# Mutating a minibinder against a phage helix-turn-helix protein

The target was a helix-turn-helix DNA binding domain protein from unclassified Caudoviricetes.

Target sequence: MAKRQDVIDFINHCCVLQSDASTPMPEFRAKCQAFARQRGHNAPTGRLISRVLSEEYGVHPAGLRYEWSYIGIRFGVGFLDVRDPEPLDG

Starting binder: QQQQNQRNFFRNPAFQRRFRRFIQNMMQAMRAAMRRRHPNGSSGSGSDFEEYERWMDEFDRKTFEFFDRIFQAMLQRQQQQQQ

Computed backbone of the complex, before any changes:
Amino acid sequence: MAKRQDVIDFINHCCVLQSDASTPMPEFRAKCQAFARQRGHNAPTGRLISRVLSEEYGVHPAGLRYEWSYIGIRFGVGFLDVRDPEPLDG
Amino acid sequence: QQQQNQRNFFRNPAFQRRFRRFIQNMMQAMRAAMRRRHPNGSSGSGSDFEEYERWMDEFDRKTFEFFDRIFQAMLQRQQQQQQ
Repeated sequence: MAKRQDVIDFINHCCVLQSDASTPMPEFRAKCQAFARQRGHNAPTGRLISRVLSEEYGVHPAGLRYEWSYIGIRFGVGFLDVRDPEPLDG
Repeated sequence: QQQQNQRNFFRNPAFQRRFRRFIQNMMQAMRAAMRRRHPNGSSGSGSDFEEYERWMDEFDRKTFEFFDRIFQAMLQRQQQQQQ
């Protein structure tokens, strides 16, 4: 499905799987949705994003009260440079 | 031109500032809403996460609306500046 594929592509191209990393859920979901919109696609829901993370990458949420994060994943440099990447594109 | 604007709107500094502010504001709103629902300050449990996910569903809708509004506003502003 195009929406699932956009989530997979975001993780593969813009994220780093790293066991000691974590990323806040609102920030991860919003940036993944921005990635899909940048490609001209309808954005995936947050539930689909969590499902892909769990099923395809073994990434699960952990947290307290109002702050939950996906554990084992962080943003890579390439996504941070979408607006103006370094001379070598990532 | 339309394609270029779609591909480049994440490169716009005004978009970056508004997007960051949007995320911060939504996270603060979620904290406030969860605090009101749990005045006794219960520790995080499975039920806390279910309530958090309900807020994240609403966050999706707000995020989609934000992208639609900001993208259209940025296109209009760019056209006005060129004319």

All structures and binding outcomes here were computed, and none was checked by experiment.

1. Predicted affinity after F67M stood level with that of the starting design, which remained the running best. Phe67, on the binder's third helix, had packed against target Gln33, Ala34 and Arg37. Methionine kept the last two and gave up Gln33, while binder Phe71 picked up target Gln38. An aromatic ring seemed dispensable here.

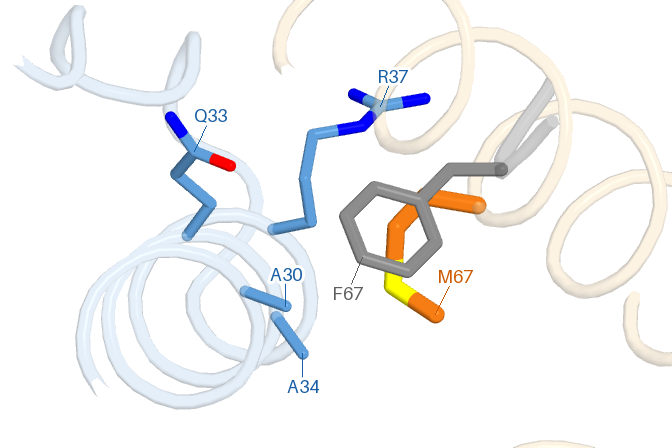
F67M by target Gln33, Ala34 and Arg37, with the old side chain gray, the new one orange and target residues blue. In every panel, a dashed line is a polar contact in that particular model; the description keeps to bonds found in a majority of the models.

2. Modelled binding with F49K worsened sharply. Phe49, early in the third helix, had rested on target Met25, Pro61 and Trp68, and the lysine variant could not be placed reliably on the target. A charged, flexible side chain was probably a poor partner for that hydrophobic patch.

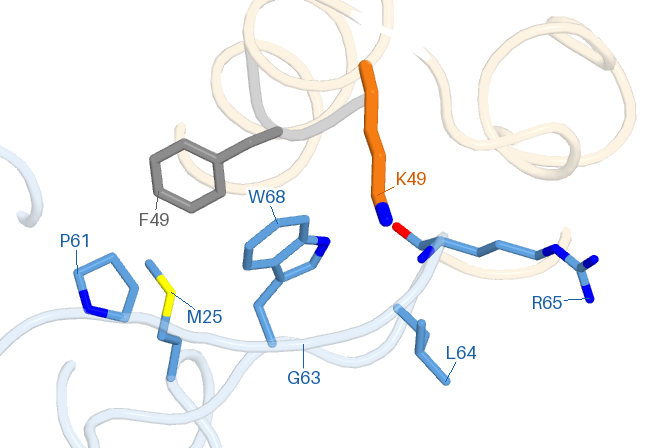
F49K, overlaid on the earlier pose, with target Met25, Pro61 and Trp68.

3. As for F64Y, predicted binding was essentially unaffected. Phe64, in the third helix, had packed on target Gln33 and Ala43. Tyrosine kept Ala43, lost Gln33 and hydrogen bonded to the backbone of target Pro44. The exchange apparently evened out, and phenylalanine stayed.

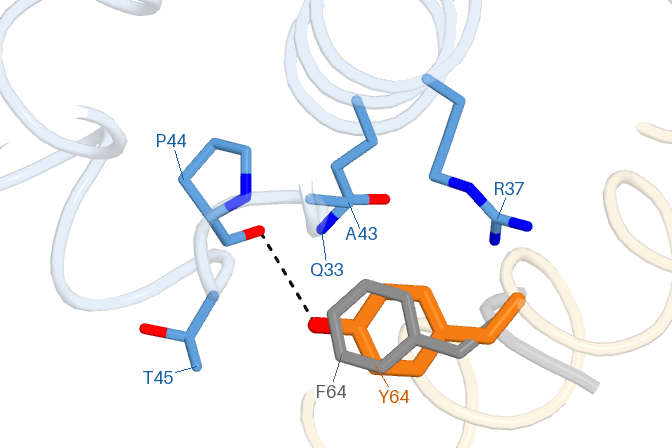
F64Y with target Gln33, Ala43 and Pro44.

4. Computed affinity after D60E roughly matched that of the running best. Asp60, midway along the third helix, had hydrogen bonded to target Gln33 and the Gly46 backbone, and packed on Thr45. The longer glutamate kept all but the Gln33 bond, and binder Phe59 slipped off target Ala30. Neither lost contact looked essential, but the mutation was not kept.

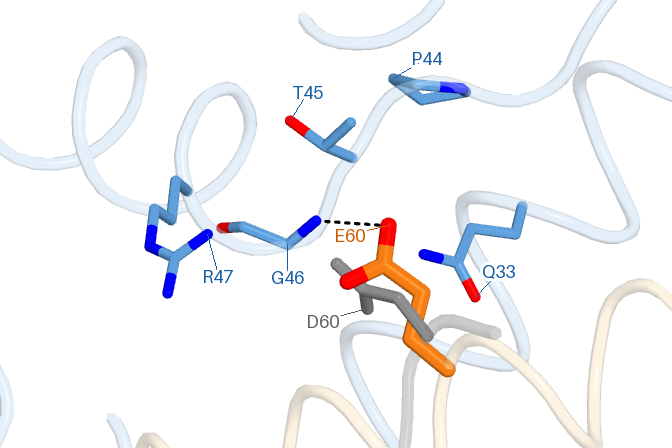
D60E with target Gln33, Thr45 and Gly46.

5. With F10A, F19V, E53M and D68P together, predicted binding worsened greatly, and no dependable complex emerged. Binder Phe10, in a loop, had covered target Ala34 and Gln38, and Phe19, in the second helix, Ala30 and Lys31. Glu53 and Asp68 had formed salt bridges with target Arg29 and Arg37. Two rings and two charges went at once, and a proline entered a helix, so the causes could not be separated.

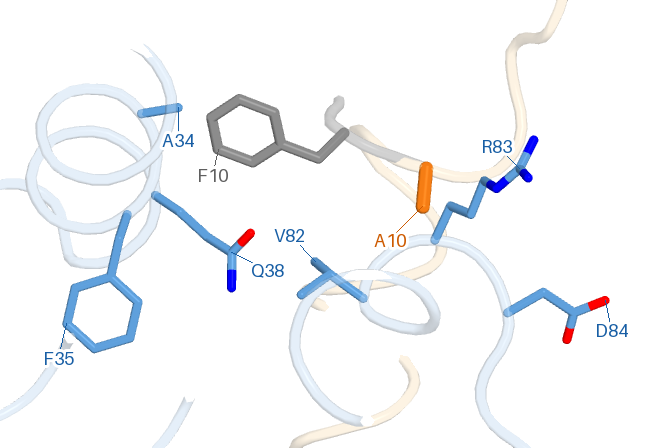
F10A, overlaid on the earlier pose, with target Ala34, Phe35 and Gln38.

6. In the case of F67L, modelled binding improved, and this variant became the running best. Leucine packed on target Gln33, Ala34 and Arg37, just as phenylalanine had, so the contacts alone did not explain the gain. Leucine favors helices and may have fitted this surface better than either the ring or the more flexible methionine.

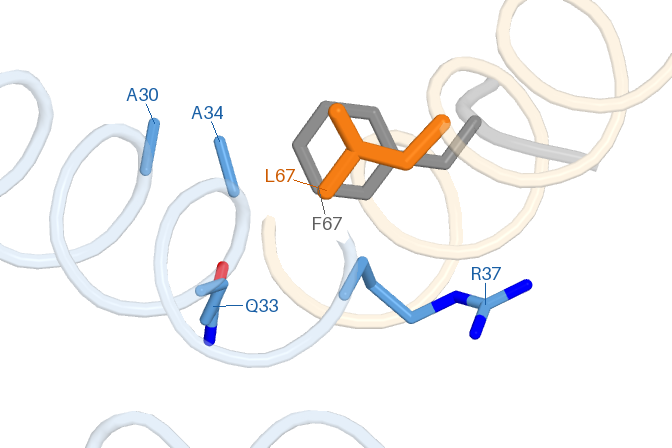
F67L with target Gln33, Ala34 and Arg37.

7. Predicted affinity after R7A, F10K, M30Q and D60H fell far below that of the running best. Binder Phe10 had lain across target Ala34, Phe35, Gln38, Leu80 and Val82, whereas lysine only grazed Gln38, Leu80 and Asp84. His60 packed on target Arg29 but lost the aspartate's hydrogen bonds, and binder Thr63 left target Gln33. Positions 7 and 30 lost only glancing contacts, so 10 and 60 were the likelier causes.

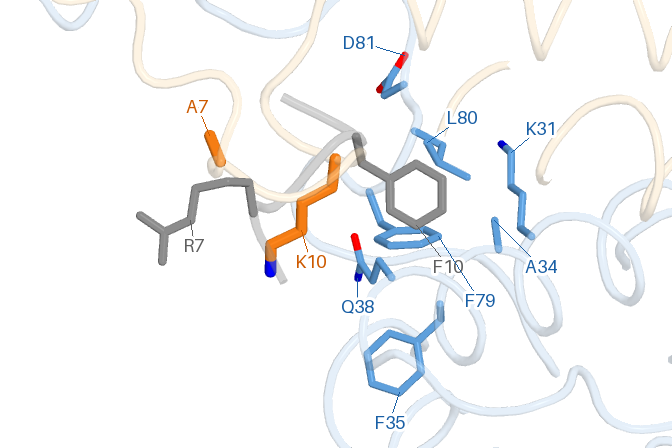
F10K and R7A with target Ala34, Phe35, Gln38 and Leu80.

8. Computed binding with M56L held about steady. Met56, in the third helix, had packed on target Pro26 and Arg29, and leucine kept both while adding Met25. The extra hydrophobic contact brought no clear gain, and the running best was unchanged.

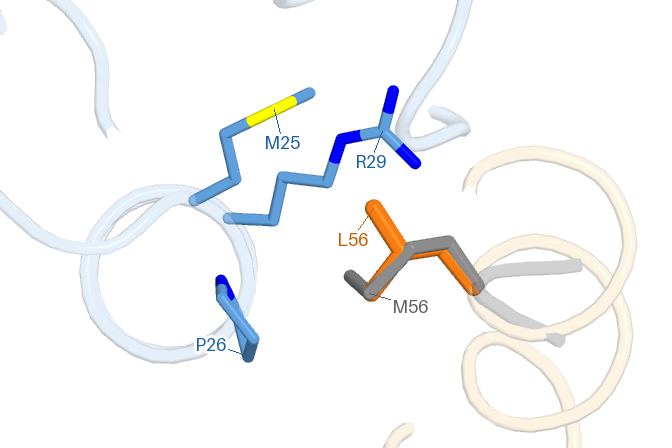
M56L with target Met25, Pro26 and Arg29.

9. As for F59Y, predicted binding barely moved. Phe59, a turn further along, had packed on target Pro26. Tyrosine did the same, reached Ala30 and hydrogen bonded to the Pro26 backbone. As at binder position 64, the new bond may only have repaid the cost of taking a hydroxyl out of water. Phenylalanine stayed.

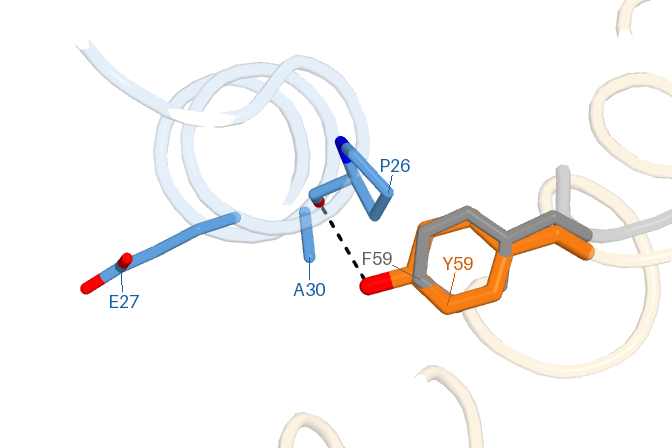
F59Y with target Pro26 and Ala30.

10. Modelled affinity after S43A, S47A, D48M and M56L stood above that of the running best, and all four were carried forward. In the binder's loop, Ser43 had merely brushed target Arg65, whereas alanine packed on Leu64 and Arg65. At the start of the third helix, Asp48 had lain against target Arg65, and methionine settled on Tyr66 and Trp68 instead. Leu56 again added target Met25, while position 47 made no lasting contact before or after.

    Elsewhere, binder Phe10, Met27 and Met30 gained target Phe79, Pro24 and Pro26, respectively, while Tyr52 lost target Tyr66 and Asp60 lost Thr45. Since M56L alone had been neutral, the new nonpolar packing at 43 and 48 was a plausible explanation, though neither mutation was tested singly.

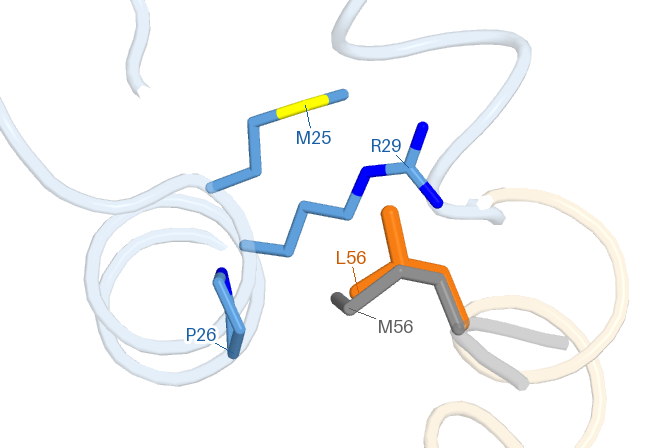
M56L with target Met25, Pro26 and Arg29.

11. With F19Y, M30E, E53D and D60K, predicted binding worsened severely, leaving no trustworthy pose. Binder Phe19 had packed on target Ala30, Lys31 and Ala34, and Met30 on Pro26; both positions became more polar. Shortening Glu53 may have strained its salt bridges to target Arg29 and Arg47. Lys60 replaced a hydrogen bond acceptor with a positive charge near those same arginines. Any of these could have contributed.

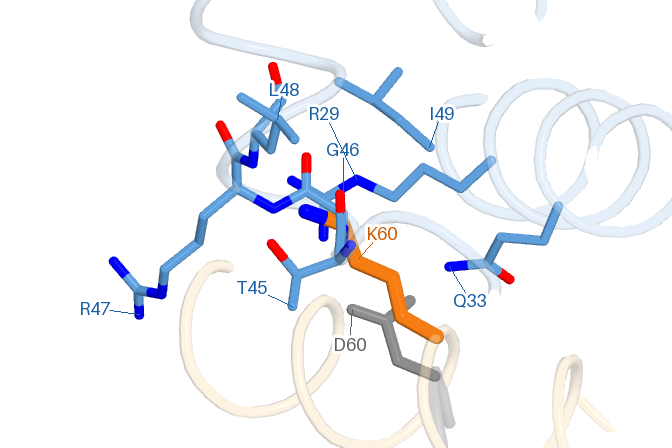
D60K, overlaid on the earlier pose, with target Arg29, Gln33, Gly46 and Arg47.

12. In the case of F9Y, H38Q, A43G and Y52R, computed binding suffered heavily, and the binder's position became uncertain. Phe9 and His38 had made backbone hydrogen bonds to target Gln38 and Tyr66, respectively, which new side chains need not break. More suspect were glycine, which removed the methyl that had packed on target Leu64 and Arg65, and arginine, which replaced a ring lying on target Glu67 and Trp68.

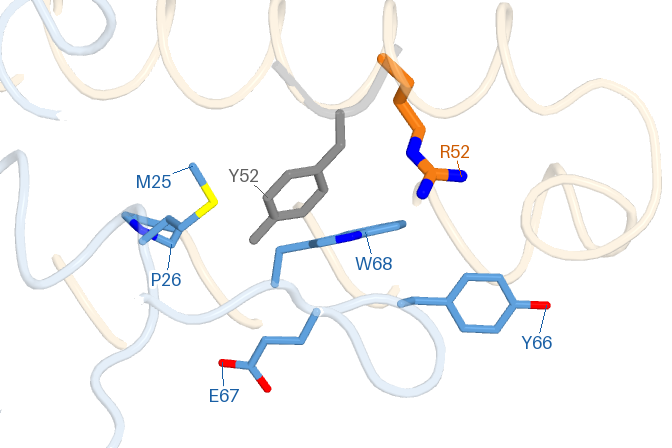
Y52R, overlaid on the earlier pose, with target Glu67 and Trp68.

13. Predicted affinity after M27F dropped far below that of the running best. Met27, in the second helix, had fitted against target Pro24 and Pro26, and with phenylalanine no convincing complex formed. Both side chains are hydrophobic, so shape was the likely problem: a rigid ring cannot bend around the prolines as methionine can.

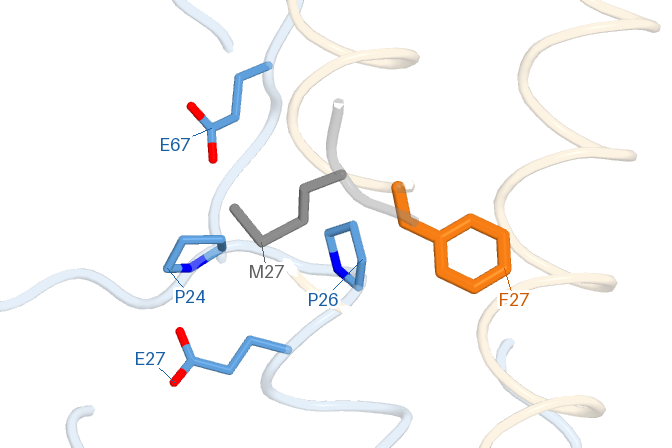
M27F, overlaid on the earlier pose, with target Pro24 and Pro26.

14. Modelled binding with P39R, D60E, T63F and F64N worsened drastically, with no reliable placement. Binder Pro39 had made a backbone hydrogen bond to target Tyr66, and arginine may have loosened that loop. Thr63, against target Ala30, became much bulkier, while Phe64, against target Ala43, became small and polar. D60E, at the site facing target Gln33 and Gly46, had been tolerated earlier and was the least suspect.

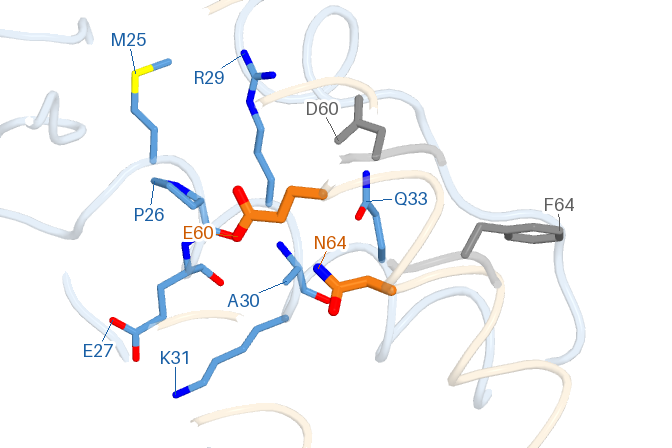
D60E and F64N, overlaid on the earlier pose, with target Arg29, Ala30 and Gln33.

15. As for N5H, F9H, F49I and D57L, predicted binding suffered badly, and the pose was left in doubt. Binder Asn5 had made no lasting contact, but Phe9 had packed on target Gln38. Isoleucine offered less surface than Phe49 to target Met25, Pro61 and Trp68, and leucine could not replace Asp57's salt bridge to target Arg47. The individual costs remained unknown.

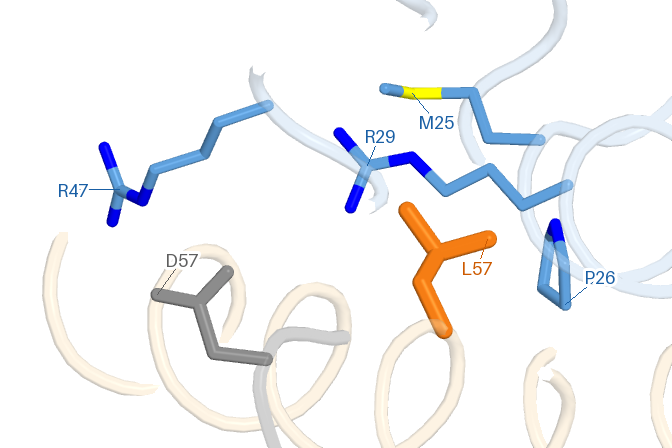
D57L, overlaid on the earlier pose, with target Arg29 and Arg47.

16. Computed affinity after F10G, F49K, Y52F and F71L stood far below that of the running best, without a credible complex. F49K had done as much alone and may have sufficed here. Glycine also stripped away the ring covering target Ala34, Phe35, Gln38 and Phe79. Little could be learned about binder position 52, on target Glu67 and Trp68, or 71, which had only skimmed target Arg37.

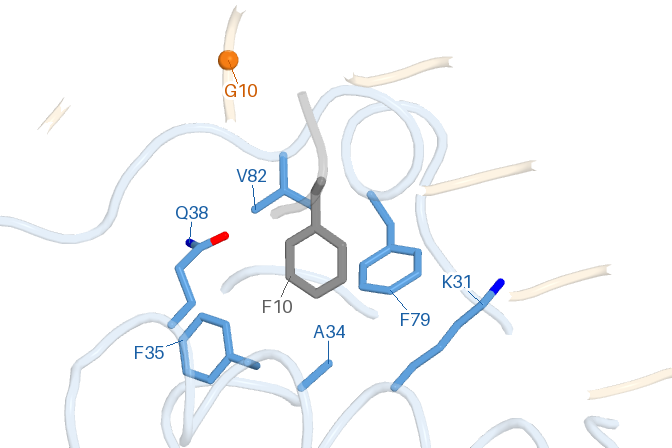
F10G, overlaid on the earlier pose, with target Ala34, Phe35, Gln38 and Phe79.

17. With N8Q, F10V, F19M and L56M, predicted binding worsened. Binder position 8 still only grazed target Gln38. Val10 kept target Gln38 and Phe79 and added a backbone hydrogen bond to Gln38, but lost Ala34 and Phe35. Met19 retained only target Ala30, and Met56 gave up Met25. Binder Met27, Met30 and Met48 also shed contacts, though Arg11 and Asp60 gained some. Thinner hydrophobic packing overall probably explained the decline.

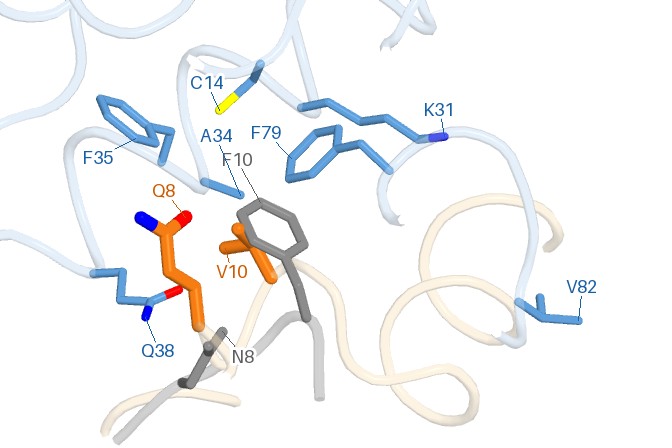
F10V and N8Q with target Ala34, Phe35, Gln38 and Phe79.

18. In the case of L56I, modelled binding suffered. Isoleucine kept target Met25 and Arg29 but lost Pro26, although binder Asp60 regained target Thr45. Leucine and methionine had both reached Pro26, suggesting that a side chain branched next to the backbone had the wrong shape for this site.

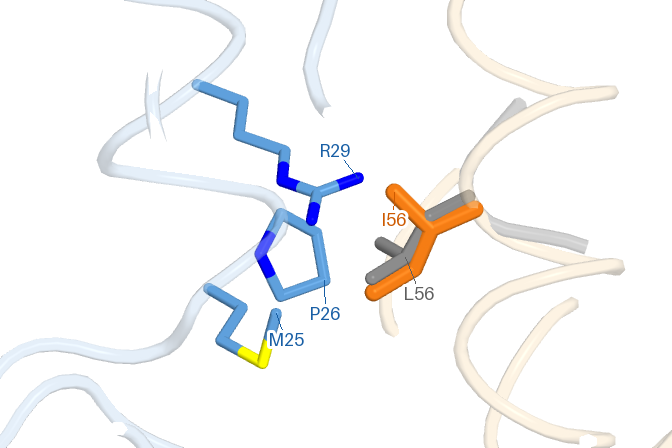
L56I with target Met25, Pro26 and Arg29.

19. Predicted affinity after T63F fell far below that of the running best. Thr63, in the third helix, had packed on target Ala30, and phenylalanine extended this to Gln33 and Ala34. Binder Met34 gained target Trp68, while Arg31 lost its packing on target Tyr66. The contacts did not account for so large a drop, though the ring may have crowded the closely apposed helices.

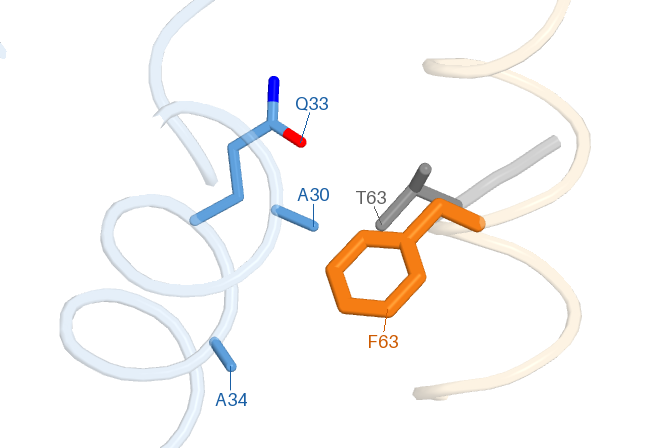
T63F with target Ala30, Gln33 and Ala34.

The best design overall was variant 10, carrying S43A, S47A, D48M, M56L and F67L. It was predicted to bind far better than the starting design, with a confidently modelled interface.

Final binder: QQQQNQRNFFRNPAFQRRFRRFIQNMMQAMRAAMRRRHPNGSAGSGAMFEEYERWLDEFDRKTFEFLDRIFQAMLQRQQQQQQ

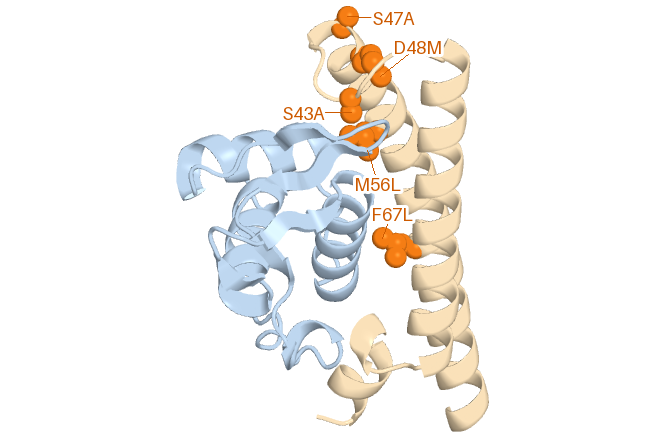
The final complex, with the target pale blue, the binder pale orange and side chains that differ from the start as orange spheres.

The predictions favored closely fitted hydrophobic side chains at the heart of the interface. The clearest single-mutation evidence was for binder Phe49 on target Met25, Pro61 and Trp68, flexible Met27 on target Pro24 and Pro26, and Leu67 on target Gln33, Ala34 and Arg37. Binder position 56 suited leucine or methionine reaching target Pro26, and position 63 suited a small residue against target Ala30. Phenylalanine and tyrosine served about equally at binder positions 59 and 64.

Grouped mutations gave less direct support for binder Phe10 and Phe19 along the target helix bearing Ala34, and for Ala43, Met48 and Tyr52 along the target's Leu64 to Trp68 stretch. The favored design also kept acidic Glu53, Asp57 and Asp68 against target Arg29, Arg47 and Arg37, and an acid at binder position 60 to accept a hydrogen bond from the target's Gly46 backbone.

The models argued against lysine at binder position 49, rings at 27 or 63, and isoleucine at 56, and more tentatively against shrinking Phe10 or removing those acids. An added contact or hydrogen bond did not by itself improve predicted binding.